# A nanobody against a thioredoxin-like fold

A methionine in one of the target's loops is the hub of this site, with side chains from the binder's CDR1, CDR3 and framework gathered around it. The target is a thioredoxin-like fold domain-containing protein from Candidatus Giovannonibacteria, possibly a single domain of it, and the binder is a nanobody. The structures and binding effects described here, however plausible, are computed and have not been measured.

Target sequence: MASLQSLSVPGCVECKKFDDWWSKNSPLFPGVKYEKIVMGEDPRWQELVLKYQIMSSPGILVDGELFSSGGVNTAKLTEKLSAIGGSALGGKELGG

Starting nanobody: QVQLQESGGGLVQPGGSLRLSCAASGSGIIVYRAGWYRQDPGKGRELVALIIHGGAAAYAGSVKGRFTISRDNAKNTVYLEMSSLKPEDTAVYYCNAQILNEYGIEENFWGQGTQVTVSS

Backbone model:
């Protein structure tokens, strides 16, 4: 089970865009556990922003590592989540 | 169009105090988050303090209890009150802000930096 977390600021436009994308596309990633961490509300927010030196919202963490901050490249994120998403990757045709 | 104007740096003795200001220009903007980063020569910028629109703040451990970040939303200005300053606090301090402009475009901006020097 891979983890996906977003570190979001209330009212942030890019955060809303990511929420909308995940809502629509999450069925493609059944092995991914998603969690939204809201700055100012979730007690972990201060530690995470300091640990990863996050400069823009949303901060996207995949398996506890910083993937991106600010506007999200969803094609790259899809590649990342598919690579760690489970046995389906082991069944993929490698040659093509 | 949007610009960050920093002020308040300078030379101060150990144990002294300074107040940094960062004013965001423009009408109809929302500053979602803003913070202060500092940088030693040849190194990356490190987060010192960050504040979000609702007033919640985060501080690096090295400054907690000595620095206070605050904001005045009416002036779109963020402040860093620095007290009990140490030689180790010597750095260029940069303001950073994530801002929604009047056209609905969200962007991240940096100030040009202000030097803080703490010398015995």
């Amino acid at each position: 089970m891979a983890s996906l977390q977003s570190l979001s600021v209330p009212g942030c436009v890019e955060c809303k865009k990511f929420d909308d994308w995940w809502s629509k596309n999450s069925p493609l990633f059944p092995g991914v556990k998603y969690e939204k961490i809201v700055m100012g509300e979730d007690p972990r927010w201060q530690e995470l922003v300091l640990k990863y030196q996050i400069m823009s919202s949303p901060g996207i963490l995949v398996d506890g590592e910083l993937f991106s901050s600010g506007g999200v490249n969803t094609a790259k994120l899809t590649e990342k989540l598919s690579a760690i998403g489970g046995s389906a990757l082991g069944g993929k045709e490698l040659g093509g | 169009q949007v610009q960050l104007q920093e002020s308040g740096g300078g030379l101060v003795q150990p144990g002294g105090s300074l107040r940094l200001s960062c004013a965001a220009s423009g009408s109809g903007i929302i500053v979602y988050r803003a913070g202060w980063y500092r940088q030693d020569p040849g190194k990356g910028r490190e987060l010192v303090a960050l504040i979000i629109h609702g007033g919640a703040a985060a501080y690096a451990g090295s400054v907690k209890g000595r620095f206070t970040i605050s904001r005045d939303n009416a002036k779109n200005t963020v402040y860093l009150e620095m007290s009990s300053l140490k030689p180790e606090d010597t750095a260029v301090y940069y303001c950073n802000a994530q801002i929604l402009n009047e056209y609905g475009i969200e962007e991240n901006f940096w100030g040009q930096g202000t030097q803080v020097t703490v010398s015995s």

Numbering runs sequentially along each chain and follows no antibody scheme. The methionine is target M55, in the loop from Q53 to S57. On one side lie target C12 and the helical V13 and E14; on the other are M39 and a helix bearing W45, Q46, V49 and L50. Each mutant changes one binder residue in the incumbent, the best design so far, and is compared with it.

## 1. R33M

Binder R33, in CDR1, hydrogen-bonds to the backbone of target I54 and M55 and lies against M55. When R33M is applied, contact with the target is predicted to strengthen, and this mutant becomes the incumbent.

The methionine gives up those hydrogen bonds but touches target M39, I54, M55 and S56. These surroundings are largely nonpolar, so a flexible, uncharged chain probably suits them better than a guanidinium group, which is costly to strip of water.

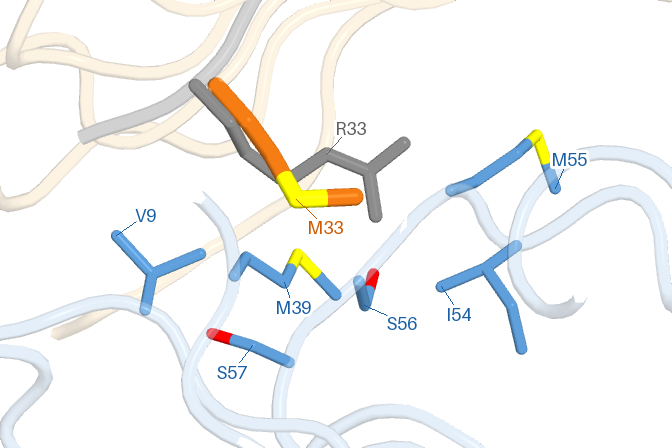
R33M near target M39, I54, M55 and S56, with the old side chain gray, the new one orange and target residues blue. Throughout, dashed lines are the polar contacts of just the one model drawn; the text counts only contacts that most of the models share.

## 2. A56S

Binder A56, in CDR2, rests on target W45. With A56S, the binder is expected to bind about as tightly, so the incumbent stays. Serine keeps the W45 contact, and its hydroxyl finds no hydrogen-bond partner on the target.

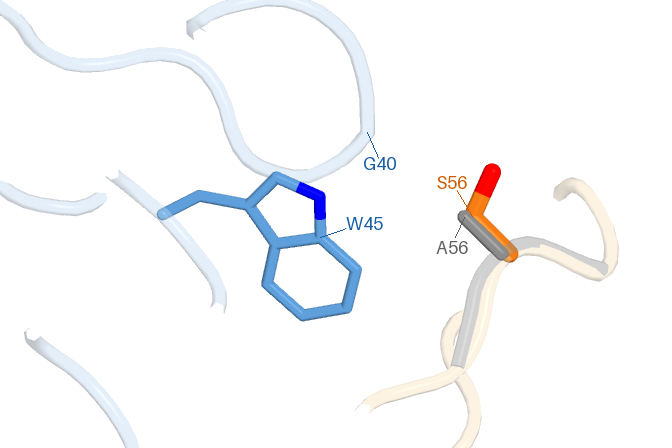
A56S beside target G40 and W45.

## 3. I52Y

In the incumbent, I52 of CDR2 packs against target V9 and M39. I52Y yields a binder predicted to grip the target far less firmly, and it is set aside.

Tyrosine touches target M39 and G40 but loses V9. Binder M33 also leaves target I54, and binder Y37 loses its hydrogen bond to that residue's backbone. A broad, rigid ring may fit poorly where an aliphatic chain sat.

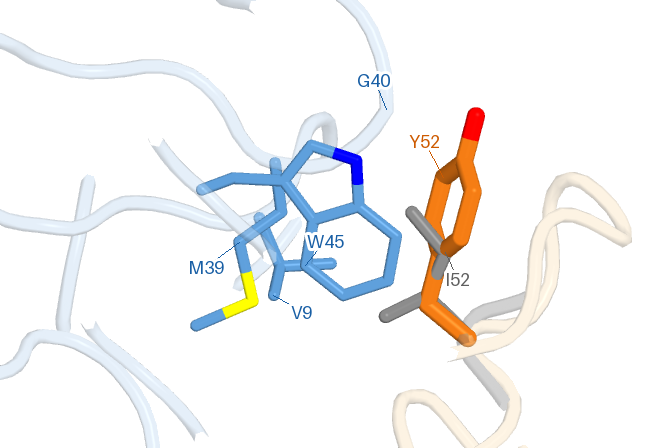
I52Y among target V9, M39, G40 and W45.

## 4. M33E

Binder M33 contacts target M39, I54, M55 and S56. After M33E, the binder is predicted to bind more loosely, so methionine stays.

Glutamate hydrogen-bonds to the backbone of target S56 and S57 and to the S57 side chain, but abandons M39, I54 and M55. Both charged residues tried here make hydrogen bonds and both fare worse than methionine, which suggests that covering the nonpolar patch matters more.

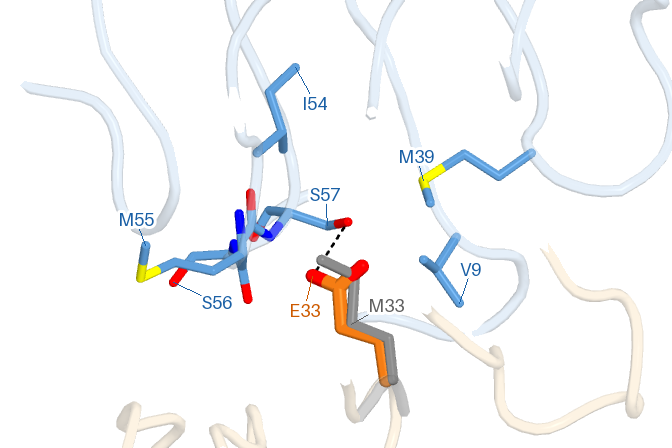
M33E with target M39, I54, M55, S56 and S57.

## 5. A57P

Binder A57, in CDR2, hydrogen-bonds to target Q46 through its own backbone. Introducing A57P is predicted to leave binding intact, and the incumbent is kept. The bond survives, and since proline has no amide hydrogen, the binder presumably contributes its carbonyl.

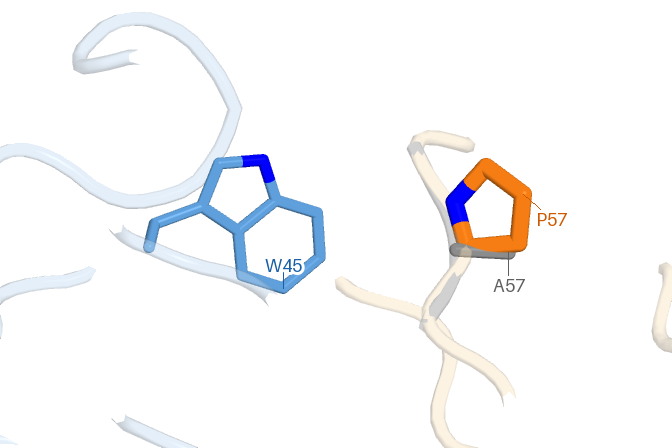
A57P near target W45.

## 6. E106L

Binder E106, in CDR3, lies against target C12, V13 and E14 and hydrogen-bonds to the backbone of the latter two, despite the like charge on E14. When E106L is applied, contact with the target is expected to weaken, and the mutation is dropped.

Leucine touches only target E14, and binder L100 loses hold of target V13. The glutamate probably caps exposed backbone amides at the start of the helix, a job leucine cannot do and one apparently worth some repulsion.

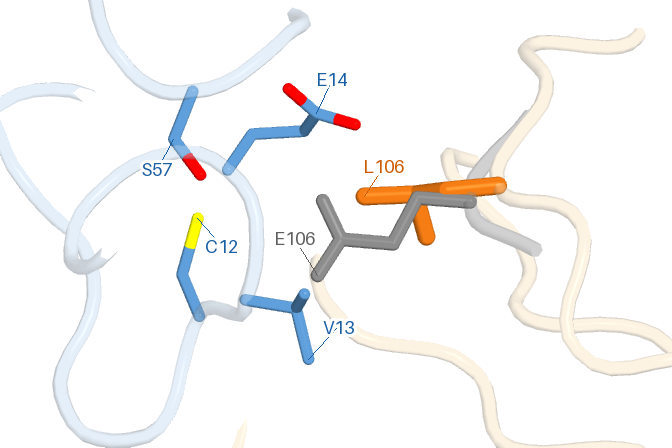
E106L beside target C12, V13 and E14.

## 7. Y59N

Binder Y59, in CDR2, only grazes target L50. With Y59N, the binder is expected to hold about as tightly, leaving the incumbent in place. Asparagine is just as peripheral, so neither side chain seems to contribute much.

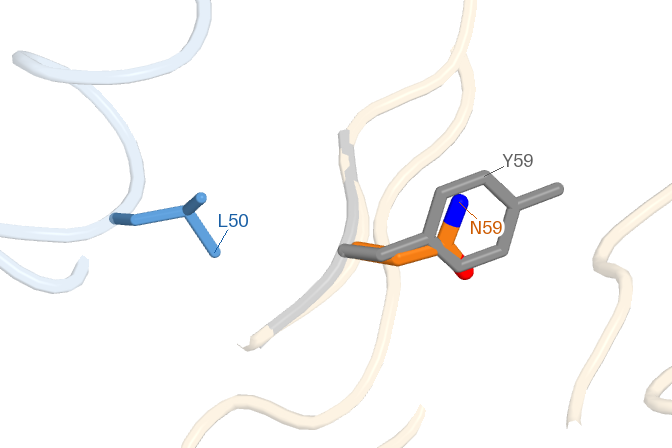
Y59N near target L50.

## 8. N108T

Binder N108, in CDR3, hydrogen-bonds to target S56 and to the backbone of target M55. N108T yields a binder modelled to grip about as firmly as the incumbent, and it is not adopted. Threonine keeps the bond to S56 alone, so the one to M55 appears dispensable.

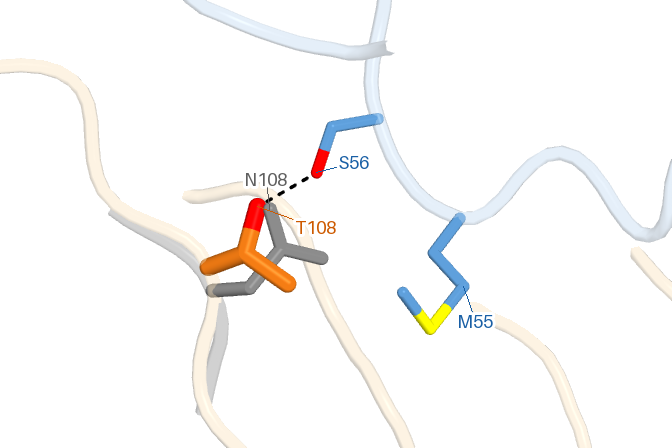
N108T with target M55 and S56.

## 9. N96I

Binder N96, at the base of CDR3, makes only glancing contact with target M55. After N96I, the binder is predicted to bind much as before, and asparagine is retained.

Isoleucine does pack against target M55, as does binder R45 in this mutant. However, binder Y37 and N108 lose their hydrogen bonds to the backbone of that loop, and the gains and losses may cancel.

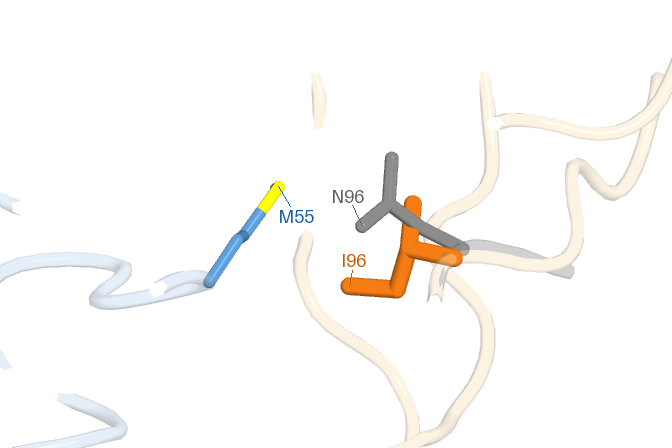
N96I next to target M55.

## 10. I52M

Binder I52 sits against target V9 and M39. Introducing I52M leaves the computed binding essentially unchanged, so the incumbent stands.

Methionine keeps both contacts and reaches target W45. Unlike tyrosine, it is slim and flexible enough to stay on V9, which may be why it is tolerated. Binder M33 and Y37 lose their contacts with target I54 here too, so those losses alone cannot explain the tyrosine result.

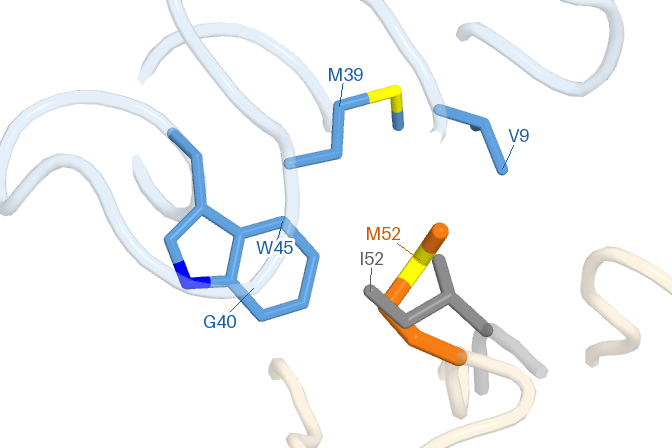
I52M among target V9, M39, G40 and W45.

## 11. A57K

Binder A57 meets target Q46 through a main-chain hydrogen bond. When A57K is applied, contact with the target is predicted to persist unchanged, and alanine stays. Lysine keeps the bond and adds no contact of its own. With alanine, proline and lysine all comparable, the backbone seems to do the work here.

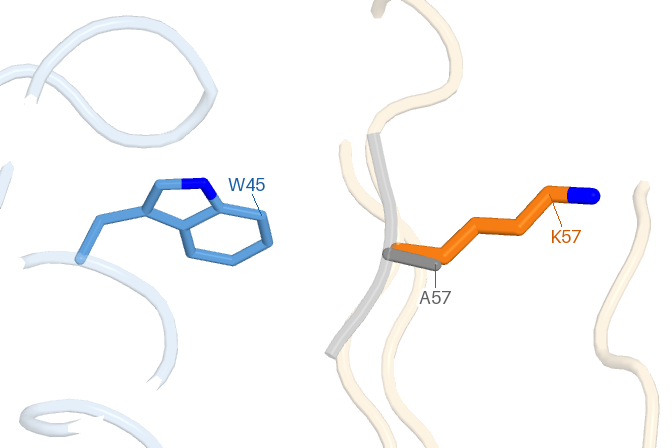
A57K near target W45.

## 12. E106R

Binder E106 holds the backbone of target V13 and E14, close to the negative charge of E14. With E106R, the binder is expected to bind less tightly, and glutamate is kept.

Arginine forms a salt bridge with target E14 and a hydrogen bond to the backbone of target S57. It loses the V13 and E14 backbone bonds, though, and binder L100 again leaves V13. Pairing the charges apparently does not repay the loss of the helix cap.

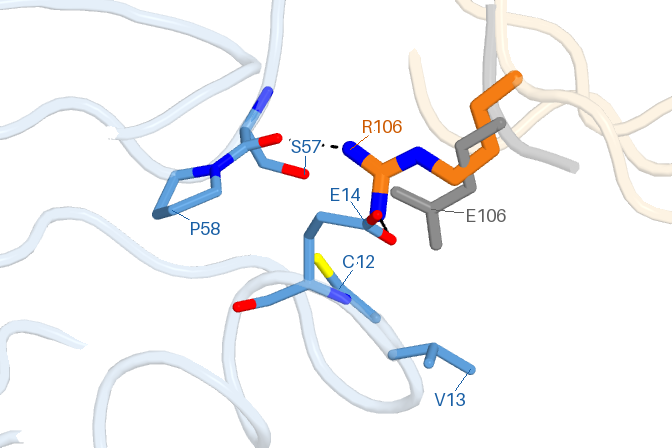
E106R with target C12, V13, E14, S57 and P58.

## 13. E106K

Here lysine replaces binder E106, which packs along target C12, V13 and E14 and bonds to the helix backbone. E106K yields a binder predicted to grip far less firmly than the incumbent, and it is discarded.

Like arginine, lysine pairs with target E14 and bonds to the backbone of target S57. None of the three replacements can accept hydrogen bonds through its side chain, which is the likely shared defect. The contacts do not clearly explain why lysine fares worst.

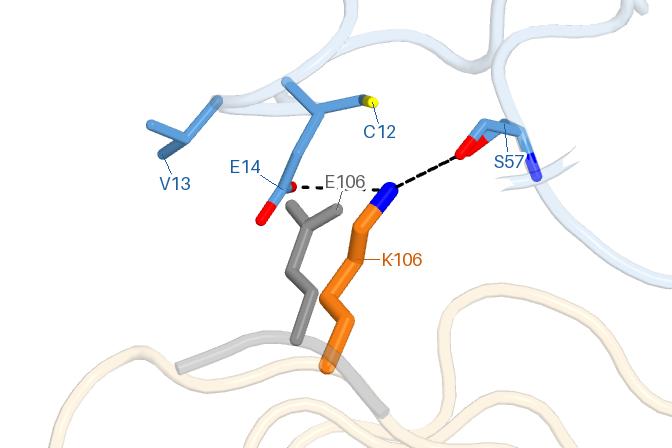
E106K with target C12, V13, E14 and S57.

## 14. Y32L

Binder Y32, in CDR1, lies on target G11 and C12 and hydrogen-bonds to the G11 backbone. After Y32L, the binder is predicted to bind tighter, and this mutant, which also carries R33M, becomes the incumbent.

Leucine touches only target C12, and binder E106 no longer sits close to the like charge of target E14. The smaller side chain may let the neighboring loops settle more comfortably, although its own contacts do not explain the gain.

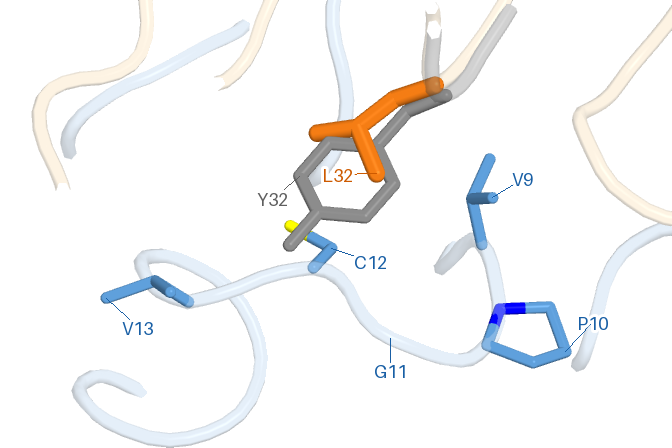
Y32L beside target V9, P10, G11, C12 and V13.

## 15. G104Y

Binder G104, in CDR3, just brushes target V13. Introducing G104Y is expected to leave binding as it is, and the new incumbent holds. Tyrosine makes no more contact than glycine, so its ring probably stays outside the interface.

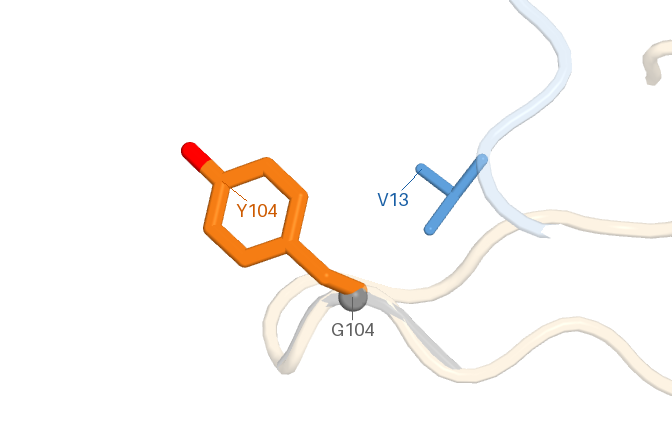
G104Y near target V13.

## 16. A58V

Binder A58, in CDR2, packs against target W45 and Q46. When A58V is applied, the modelled binding remains about the same, so the mutation is not carried forward. Valine extends to target V49 and L50, but binder L50 loses its contact with V49. One side chain may simply be taking over another's surface.

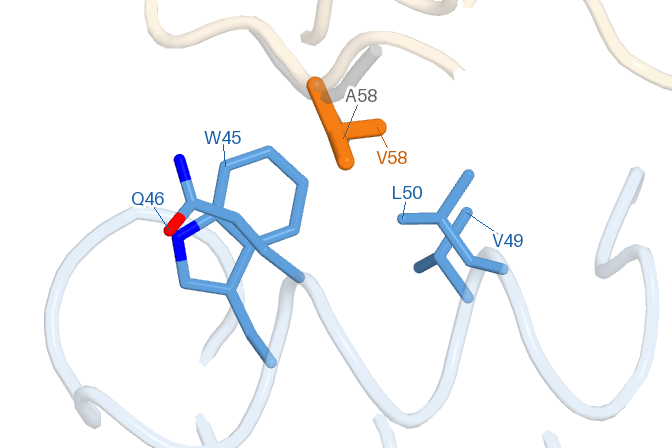
A58V against target W45, Q46, V49 and L50.

## 17. A58L

Leucine now replaces binder A58, which rests on target W45 and Q46. With A58L, the binder is expected to bind just as tightly, and the incumbent remains. Leucine reaches the same four helix residues as valine, and binder L50 again loses target V49. This face seems to accept extra bulk without rewarding it.

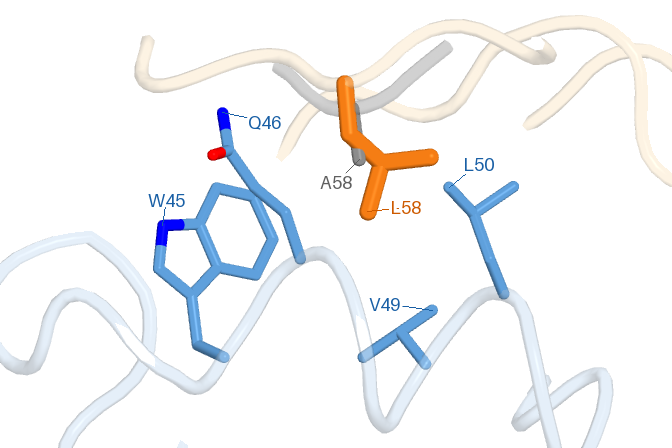
A58L against target W45, Q46, V49 and L50.

## The resulting design

The best design is mutant 14, carrying R33M and Y32L. It is predicted to bind far better than the starting nanobody, and its interface is modelled with confidence.

Final nanobody: QVQLQESGGGLVQPGGSLRLSCAASGSGIIVLMAGWYRQDPGKGRELVALIIHGGAAAYAGSVKGRFTISRDNAKNTVYLEMSSLKPEDTAVYYCNAQILNEYGIEENFWGQGTQVTVSS

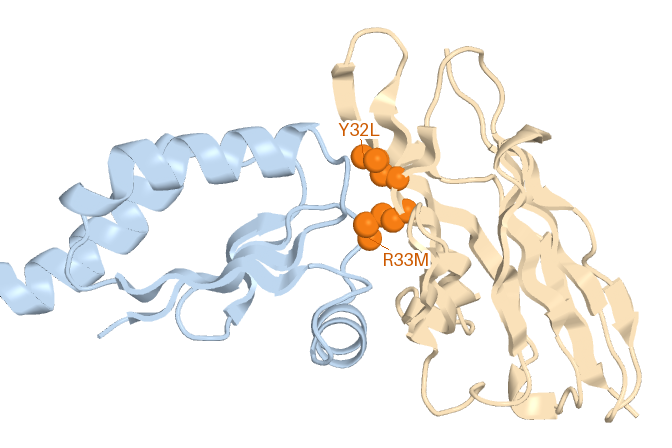
The whole final complex, with the target pale blue, the binder pale orange and the Y32L and R33M side chains as orange spheres.

## What this target wants

The predictions favor nonpolar cover around target M55. Methionine at binder position 33 spans target M39, I54, M55 and S56, and is preferred to arginine or glutamate. Binder Y37, N96 and W110 also touch M55, while binder Q98 and N108 hydrogen-bond to the same loop, though these were varied little or not at all. Next door, the models prefer leucine to tyrosine at binder position 32, against target C12. At binder position 52 they favor isoleucine or methionine against target V9 and M39, and strongly disfavor tyrosine.

The clearest polar preference is for glutamate at binder position 106, bonded to the backbone of target V13 and E14. Leucine, arginine and especially lysine are predicted to weaken binding there, even when a salt bridge to E14 forms.

Binder positions 56 to 59, along the target's W45 helix, tolerate every substitution tried without a computed gain, as do binder positions 96, 104 and 108. Overall, the predictions favor keeping charge off the methionine patch, avoiding tyrosine at binder positions 32 and 52, and preserving the carboxylate at the start of the target's V13 helix.